Engineer: The target is a DUF3764 domain-containing protein from a Deltaproteobacteria bacterium.

Target sequence: MKILASAKITKGWDHWKSVFESDRHKQIRSDAGVDVVGYGYHPETGRAYVVQEVVSMETMQKVMVENQNALDEVGVDMSTMQMIPLEG

Starting nanobody, numbered sequentially along the chain: DVQLVESGGGLVQPGGSLRLSCAASGDISIIYKMGWYRQAPGKQRELVATITGKGDLNYADSVKGRFTISRDNAKNTVYLQMNSLRPEDTAVYYCNANIFLRDGNAKSYWGQGTLVTVSS

The predicted pose of the binder on its target:
Amino acid sequence: MKILASAKITKGWDHWKSVFESDRHKQIRSDAGVDVVGYGYHPETGRAYVVQEVVSMETMQKVMVENQNALDEVGVDMSTMQMIPLEG
Amino acid sequence: DVQLVESGGGLVQPGGSLRLSCAASGDISIIYKMGWYRQAPGKQRELVATITGKGDLNYADSVKGRFTISRDNAKNTVYLQMNSLRPEDTAVYYCNANIFLRDGNAKSYWGQGTLVTVSS
Repeated sequence: MKILASAKITKGWDHWKSVFESDRHKQIRSDAGVDVVGYGYHPETGRAYVVQEVVSMETMQKVMVENQNALDEVGVDMSTMQMIPLEG
Repeated sequence: DVQLVESGGGLVQPGGSLRLSCAASGDISIIYKMGWYRQAPGKQRELVATITGKGDLNYADSVKGRFTISRDNAKNTVYLQMNSLRPEDTAVYYCNANIFLRDGNAKSYWGQGTLVTVSS
């Protein structure tokens, strides 16, 4: 299923992008069945946005719980997490 | 919606023990962190202990070695074992749960609080 995920970032956009694009984080997503369609940053709100194909909402949530250290490394405030299912 | 139900508070003498529990129920997809906070009269609410969905633990320095947090994932329940209690541990203890809802949003919930009084 396709989702729009977003959260406020805590370590800046350049850092977020660098860690998100790293081989290690690509491998974490590949192992979890997450295919990134695209991503971006909204400076006025401080939120990063990711369009991605995932197995399910619940599976994506489990992946995030299991990889909380990786989310800390990339600099995501999990308390601001939003996930919106998309048609497509 | 989600409810947190706390139990185990009471009056205890210095050096005594209490066990707090907090059960989460309702429309929960997954709980990614649970914990205990406390607020003494005239003070701000402070962290006591947290446990993540992965099992990572965090304790305030003031309780380290005396308090133990644990959870039962099957019951969505967190426990706080409080040993070697001191008068300065007197406070209202609040359960907190940080939850992914089935609608995809993260949300934080608080219990009503349970009073712990440590006095002679």

Analyst: Every structure and binding outcome here is a prediction, with no measured affinity behind it.

Engineer: What does F100M+G104L do in the binder's CDR3?

Analyst: It scores below the starting design, which remains the running best. Binder F100 lies against target Q61, M64, V65, M78 and M81, and methionine keeps only the contacts with the target's methionines. L104 packs against target M57, M60, Q61, M64 and M83, an area glycine hardly reaches. The pose shifts, and although binder K54 gains a salt bridge to target D72, binder L101 loses its backbone hydrogen bond to target Q61. Either substitution could be responsible.

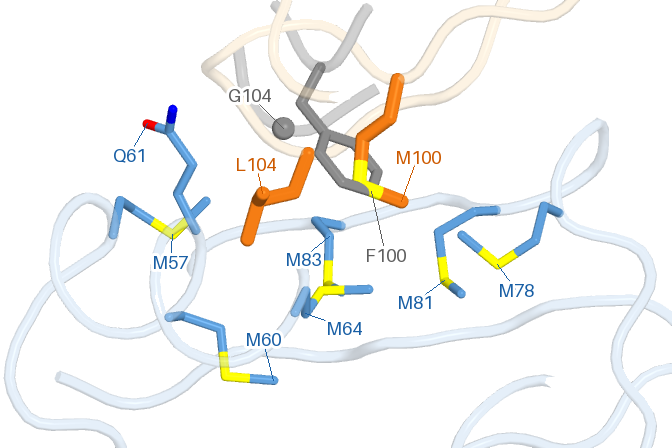
F100M+G104L near target M57, Q61, M64, M78, M81 and M83, with old side chains gray, new ones orange and target residues blue. The close-ups each come from a single predicted structure, whose polar contacts are dashed; only those that persist from model to model count as bonds in the text.

Engineer: And G104S by itself?

Analyst: Predicted affinity is lower. Serine rests against target M57 and M83, and binder Y32 picks up target V65, but binder F100 loses V65 and the L101 hydrogen bond disappears again. Glycine permits backbone angles that other residues resist, so even a small side chain here may disturb the loop.

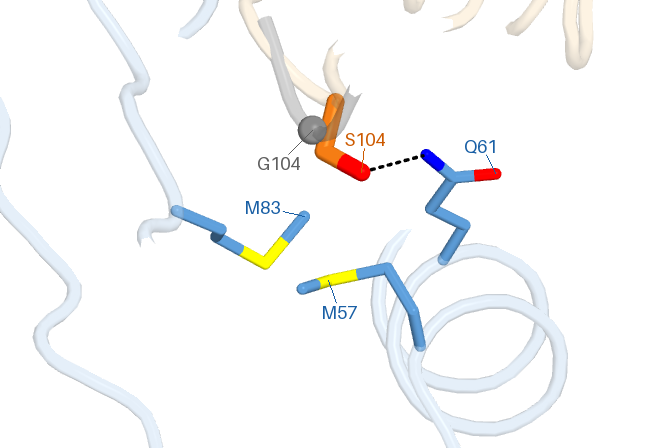
G104S beside target M57, Q61 and M83.

Engineer: How about Y32R, in CDR1?

Analyst: That underperforms in silico. The tyrosine packs against target M78, whereas with arginine the model finds no reliable placement for the binder. A flexible, charged side chain is plausibly a poor substitute for a ring beside methionine.

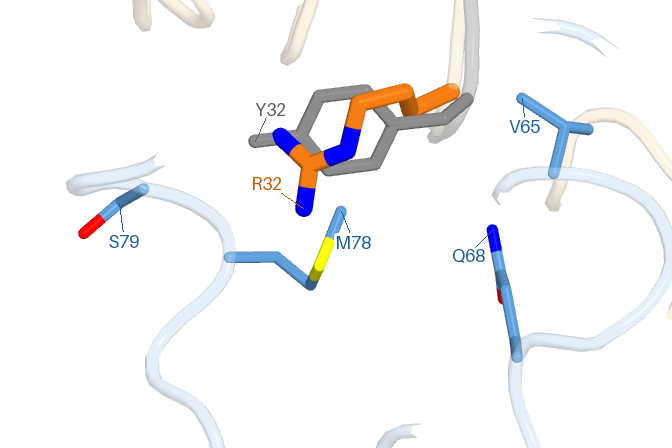
Y32R with target V65, Q68, M78 and S79.

Engineer: What happens with D56E+S108D, in CDR2 and CDR3?

Analyst: The pair comes out ahead in the prediction and becomes the running best. Binder position 56 only grazes target N69 with either side chain. D108 brushes target S79, where serine has no consistent contact. Elsewhere, binder A106 loses its packing on S79, while binder Y32 gains target V65 and L71. That extra hydrophobic contact may help, but the effects of the two substitutions cannot be separated.

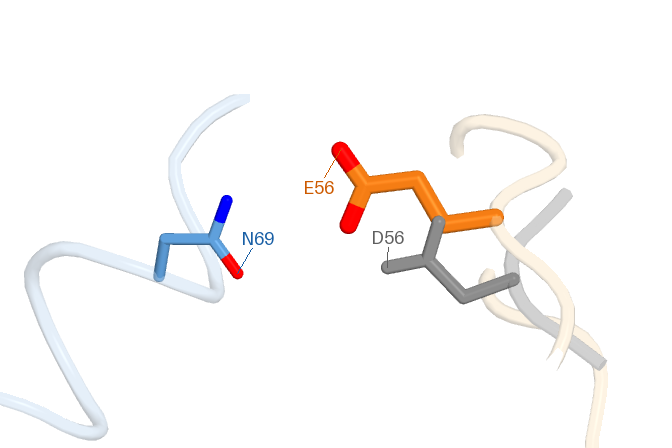
D56E beside target N69.

Engineer: On that background, what about G53V+N105G, also in CDR2 and CDR3?

Analyst: The design is far less likely to bind, by the model, and has no dependable pose. Binder G53 sits just within reach of target V65 and Q68, and binder N105 packs against target Q82, on a strand. Valine might crowd the target's helix, or glycine might loosen CDR3 while giving up the Q82 contact.

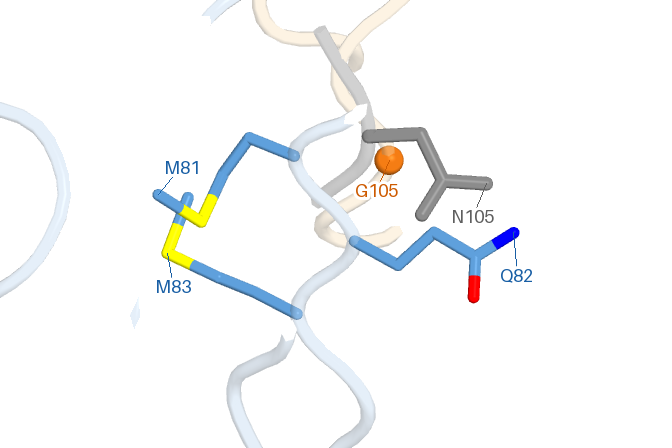
N105G with target M81, Q82 and M83.

Engineer: How does S29I+K54G fare, in CDR1 and CDR2?

Analyst: It scores far below the running best, and its placement is uncertain. Binder S29 hydrogen-bonds to target Q61, while binder K54 lies against target E66 and hydrogen-bonds to its backbone. Neither new side chain can form such bonds, and glycine also removes a positive charge next to an acidic residue. Which change matters more is unresolved.

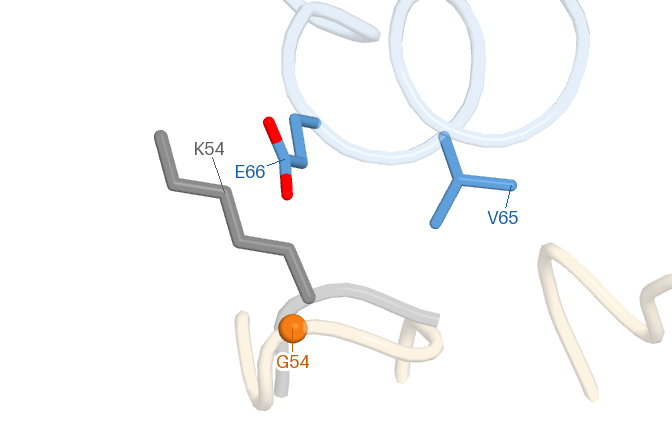
K54G near target V65 and E66, with the variant laid onto the earlier design's pose.

Engineer: Take the CDR3 neighbours N105Y+A106G.

Analyst: Predicted affinity is much lower, with no trustworthy pose to inspect. In the running best, binder N105 rests on target Q82 and binder A106 makes a backbone-to-backbone hydrogen bond with target M81. Glycine could still make that bond, but its flexibility may destabilize the pairing. The bulk of tyrosine is another possible cause.

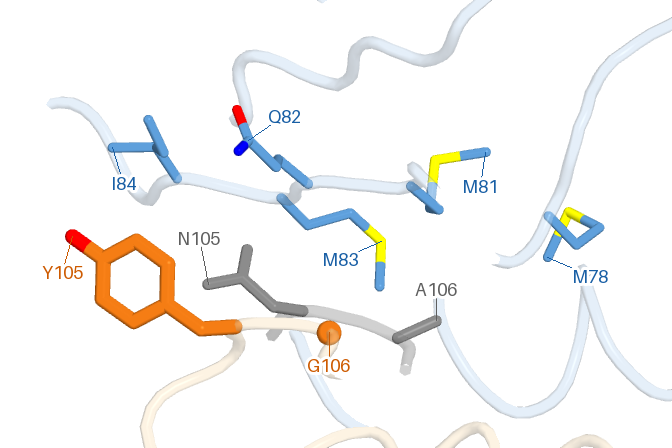
N105Y+A106G with target M78, M81, Q82, M83 and I84.

Engineer: What if CDR3 takes the longer acid, D108E?

Analyst: It comes out behind in the prediction. Glutamate gives up aspartate's light touch on target S79. Binder Y32 gains hydrogen bonds to the backbone of target M78 and S79, as binder N105 does to that of M83. However, Y32 comes away from target V65 and L71, and binder T52 from target Q68. The new bonds apparently fail to repay the lost packing.

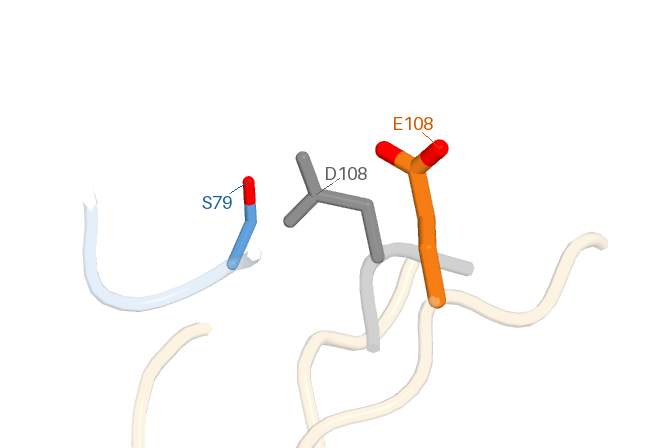
D108E beside target S79.

Engineer: And Y32M, in CDR1?

Analyst: The running best outperforms it in silico. Binder Y32 by now spans target M64, V65, Q68, L71 and M78. Methionine packs only on V65 and M78, with a backbone hydrogen bond to Q68. Binder G104 gains a backbone bond with target M83, but binder T52 loses target Q68. Taken with the arginine result, this suggests the site prefers a broad ring to a flexible chain.

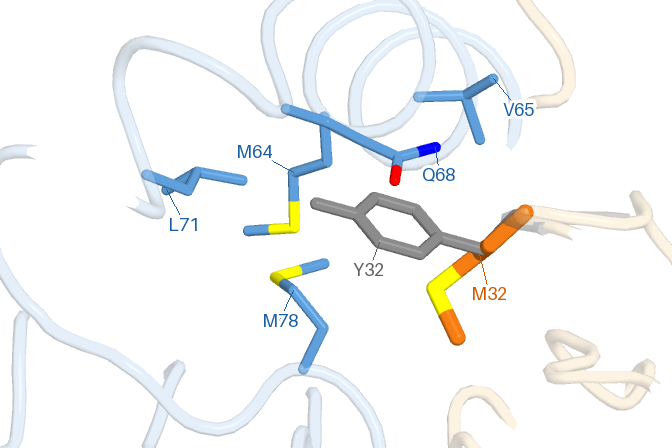
Y32M among target M64, V65, Q68, L71 and M78.

Engineer: What does the model make of K54R+D108E, in CDR2 and CDR3?

Analyst: It scores far below the running best. Arginine preserves lysine's contacts with target E66 and adds V65, and binder E56 gains a hydrogen bond to target N69. E108 again lacks a steady partner, while binder Y32 loses target L71 and binder T52 loses Q68. The drop exceeds that of D108E alone, so arginine seems to add a cost here, though its contacts do not show why.

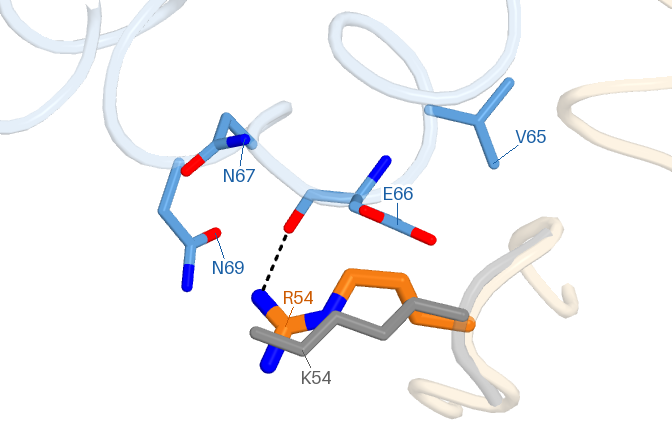
K54R with target V65, E66, N67 and N69.

Engineer: How does S29N do in CDR1?

Analyst: This variant is less likely to bind, by the model. Asparagine keeps serine's hydrogen bond to target Q61, yet binder I30 loses target V65 and binder F100 loses target M81. Accommodating the larger side chain may pull those hydrophobic residues out of place.

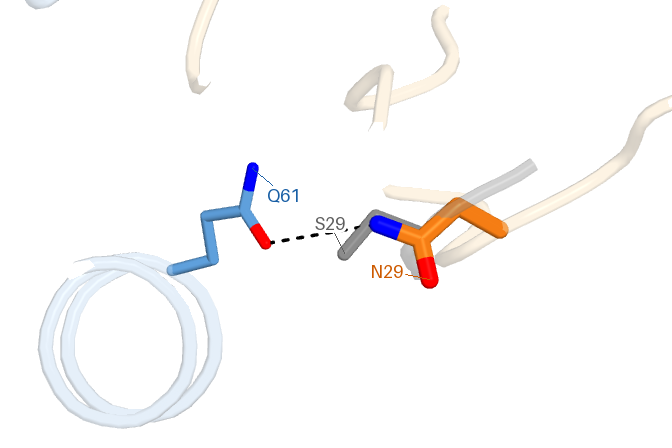
S29N beside target Q61.

Engineer: What about S29A+G104L, in CDR1 and CDR3?

Analyst: Predicted affinity falls a long way, and the model cannot settle on a pose. Alanine removes the hydroxyl that bonds to target Q61. Leucine adds bulk where glycine skims target M57, Q61 and M81 through M83. The earlier results at binder position 104 make leucine a suspect, but this pair cannot establish that.

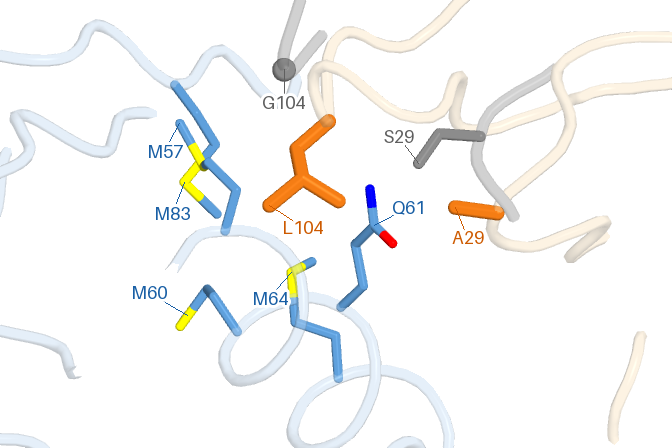
S29A+G104L with target M57, M60, Q61, M64 and M83.

Engineer: Then S29A alone?

Analyst: It scores about level with the running best, so serine stays. Alanine only brushes target Q61, which suggests that the hydrogen bond is dispensable and small size matters more. It also points to G104L, alone or in combination with alanine, as the source of the previous drop.

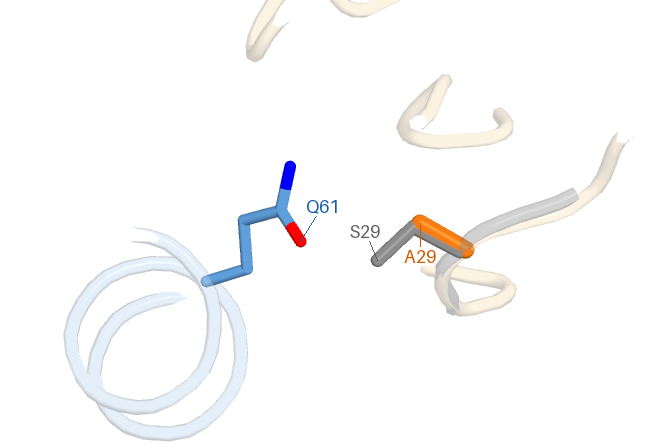
S29A beside target Q61.

Engineer: What comes of I30V+N98Y, in CDR1 and CDR3?

Analyst: The pair underperforms in silico. Valine keeps isoleucine's packing on target Q61 and V65. Where binder N98 just reaches target M78 and S79, tyrosine packs against M78 and hydrogen-bonds to its backbone. Meanwhile binder F100 loses target V65, M78 and M81. The new ring may displace F100, although a cost from valine cannot be excluded.

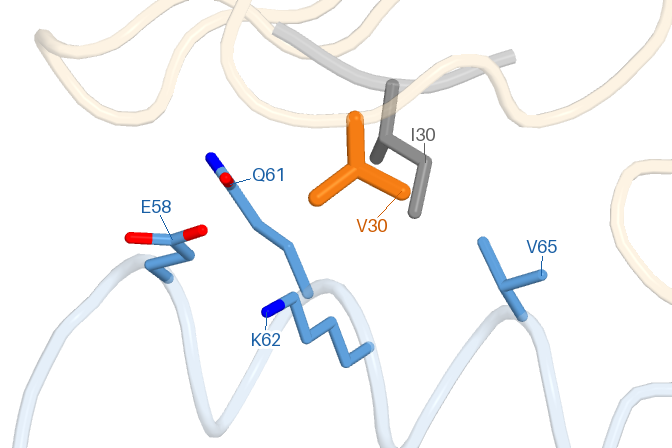
I30V with target E58, Q61, K62 and V65.

Engineer: And E56D+D103N, in CDR2 and CDR3?

Analyst: Predicted affinity is higher, making this the running best. Binder position 56 returns to its original aspartate and loses its faint contact with target N69. N103 grazes target M57 as well as the M83 that aspartate brushes, and binder N105 gains a hydrogen bond to the backbone of M83. A neutral amide may suit those methionines better than a charge, but neither substitution is isolated.

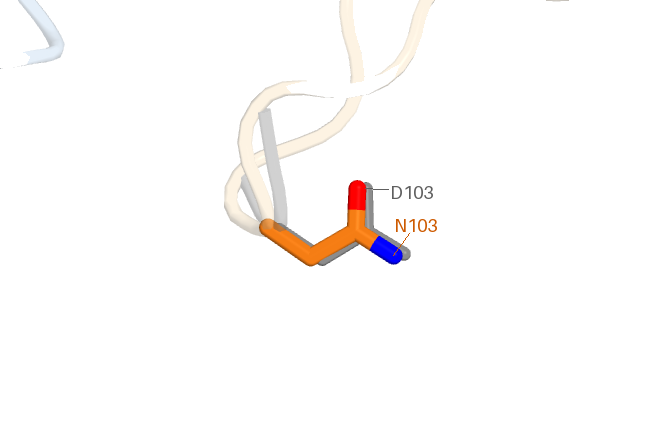
D103N, with no target residue close enough to be drawn.

Engineer: What does N98L do in CDR3?

Analyst: It scores above the running best and is kept. Asparagine packs against target M78 at this stage, and leucine covers both M78 and S79. A medium-sized hydrophobic side chain probably complements the methionine better than an amide does, and it leaves room for binder F100, which keeps the contacts lost in the variant with tyrosine here.

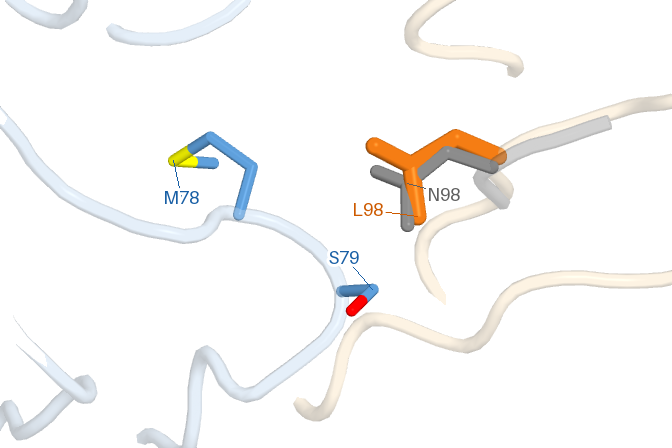
N98L against target M78 and S79.

Engineer: Which design is best overall?

Analyst: That one, carrying N98L+D103N+S108D relative to the start. It comes out far ahead of the starting nanobody in the prediction, with a confidently modelled interface.

Final sequence: DVQLVESGGGLVQPGGSLRLSCAASGDISIIYKMGWYRQAPGKQRELVATITGKGDLNYADSVKGRFTISRDNAKNTVYLQMNSLRPEDTAVYYCNALIFLRNGNAKDYWGQGTLVTVSS

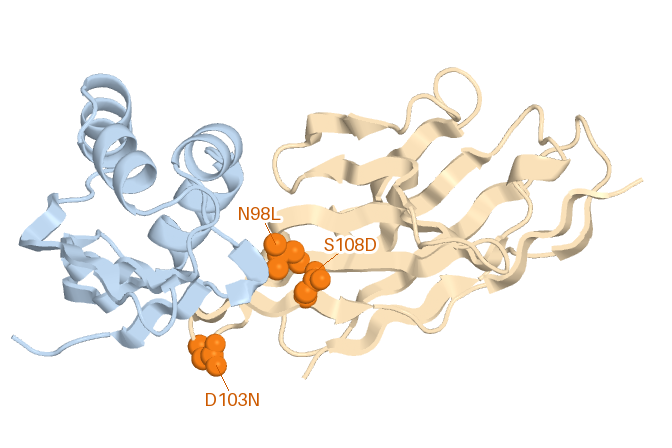
The whole final complex, with the target pale blue, the binder pale orange and side chains that differ from the start as orange spheres.

Engineer: So what does this target want from a binder?

Analyst: The predictions favor hydrophobic cover for a methionine-rich surface running from the target's helices to a neighbouring strand. Binder Y32 spreads its ring over target M64, V65, Q68, L71 and M78, while binder F100 covers Q61, M64, V65, M78, M81 and M83. Aliphatic side chains flank them, with I30 on target Q61, K62 and V65, and L98 on M78 and S79.

Backbone hydrogen bonds from binder L101 to target Q61 and from A106 to M81 appear to anchor CDR3. Around the edge, the model favors a small residue at binder position 29, glycine at 104 and aspartate at 108, beside target S79. The best design also has neutral N103, with T52 against target Q68, K54 against E66 and N105 against Q82, though their individual contributions are less certain.

The predictions argue against swapping the Y32 ring for a flexible chain, adding a side chain at 104, or enlarging 29 or 108. Changes at binder positions 53, 54, 100, 105 and 106 also warrant caution, though they appear only in pairs. Above all, the model tends to disfavor new contacts that come at the cost of packing by Y32 or F100.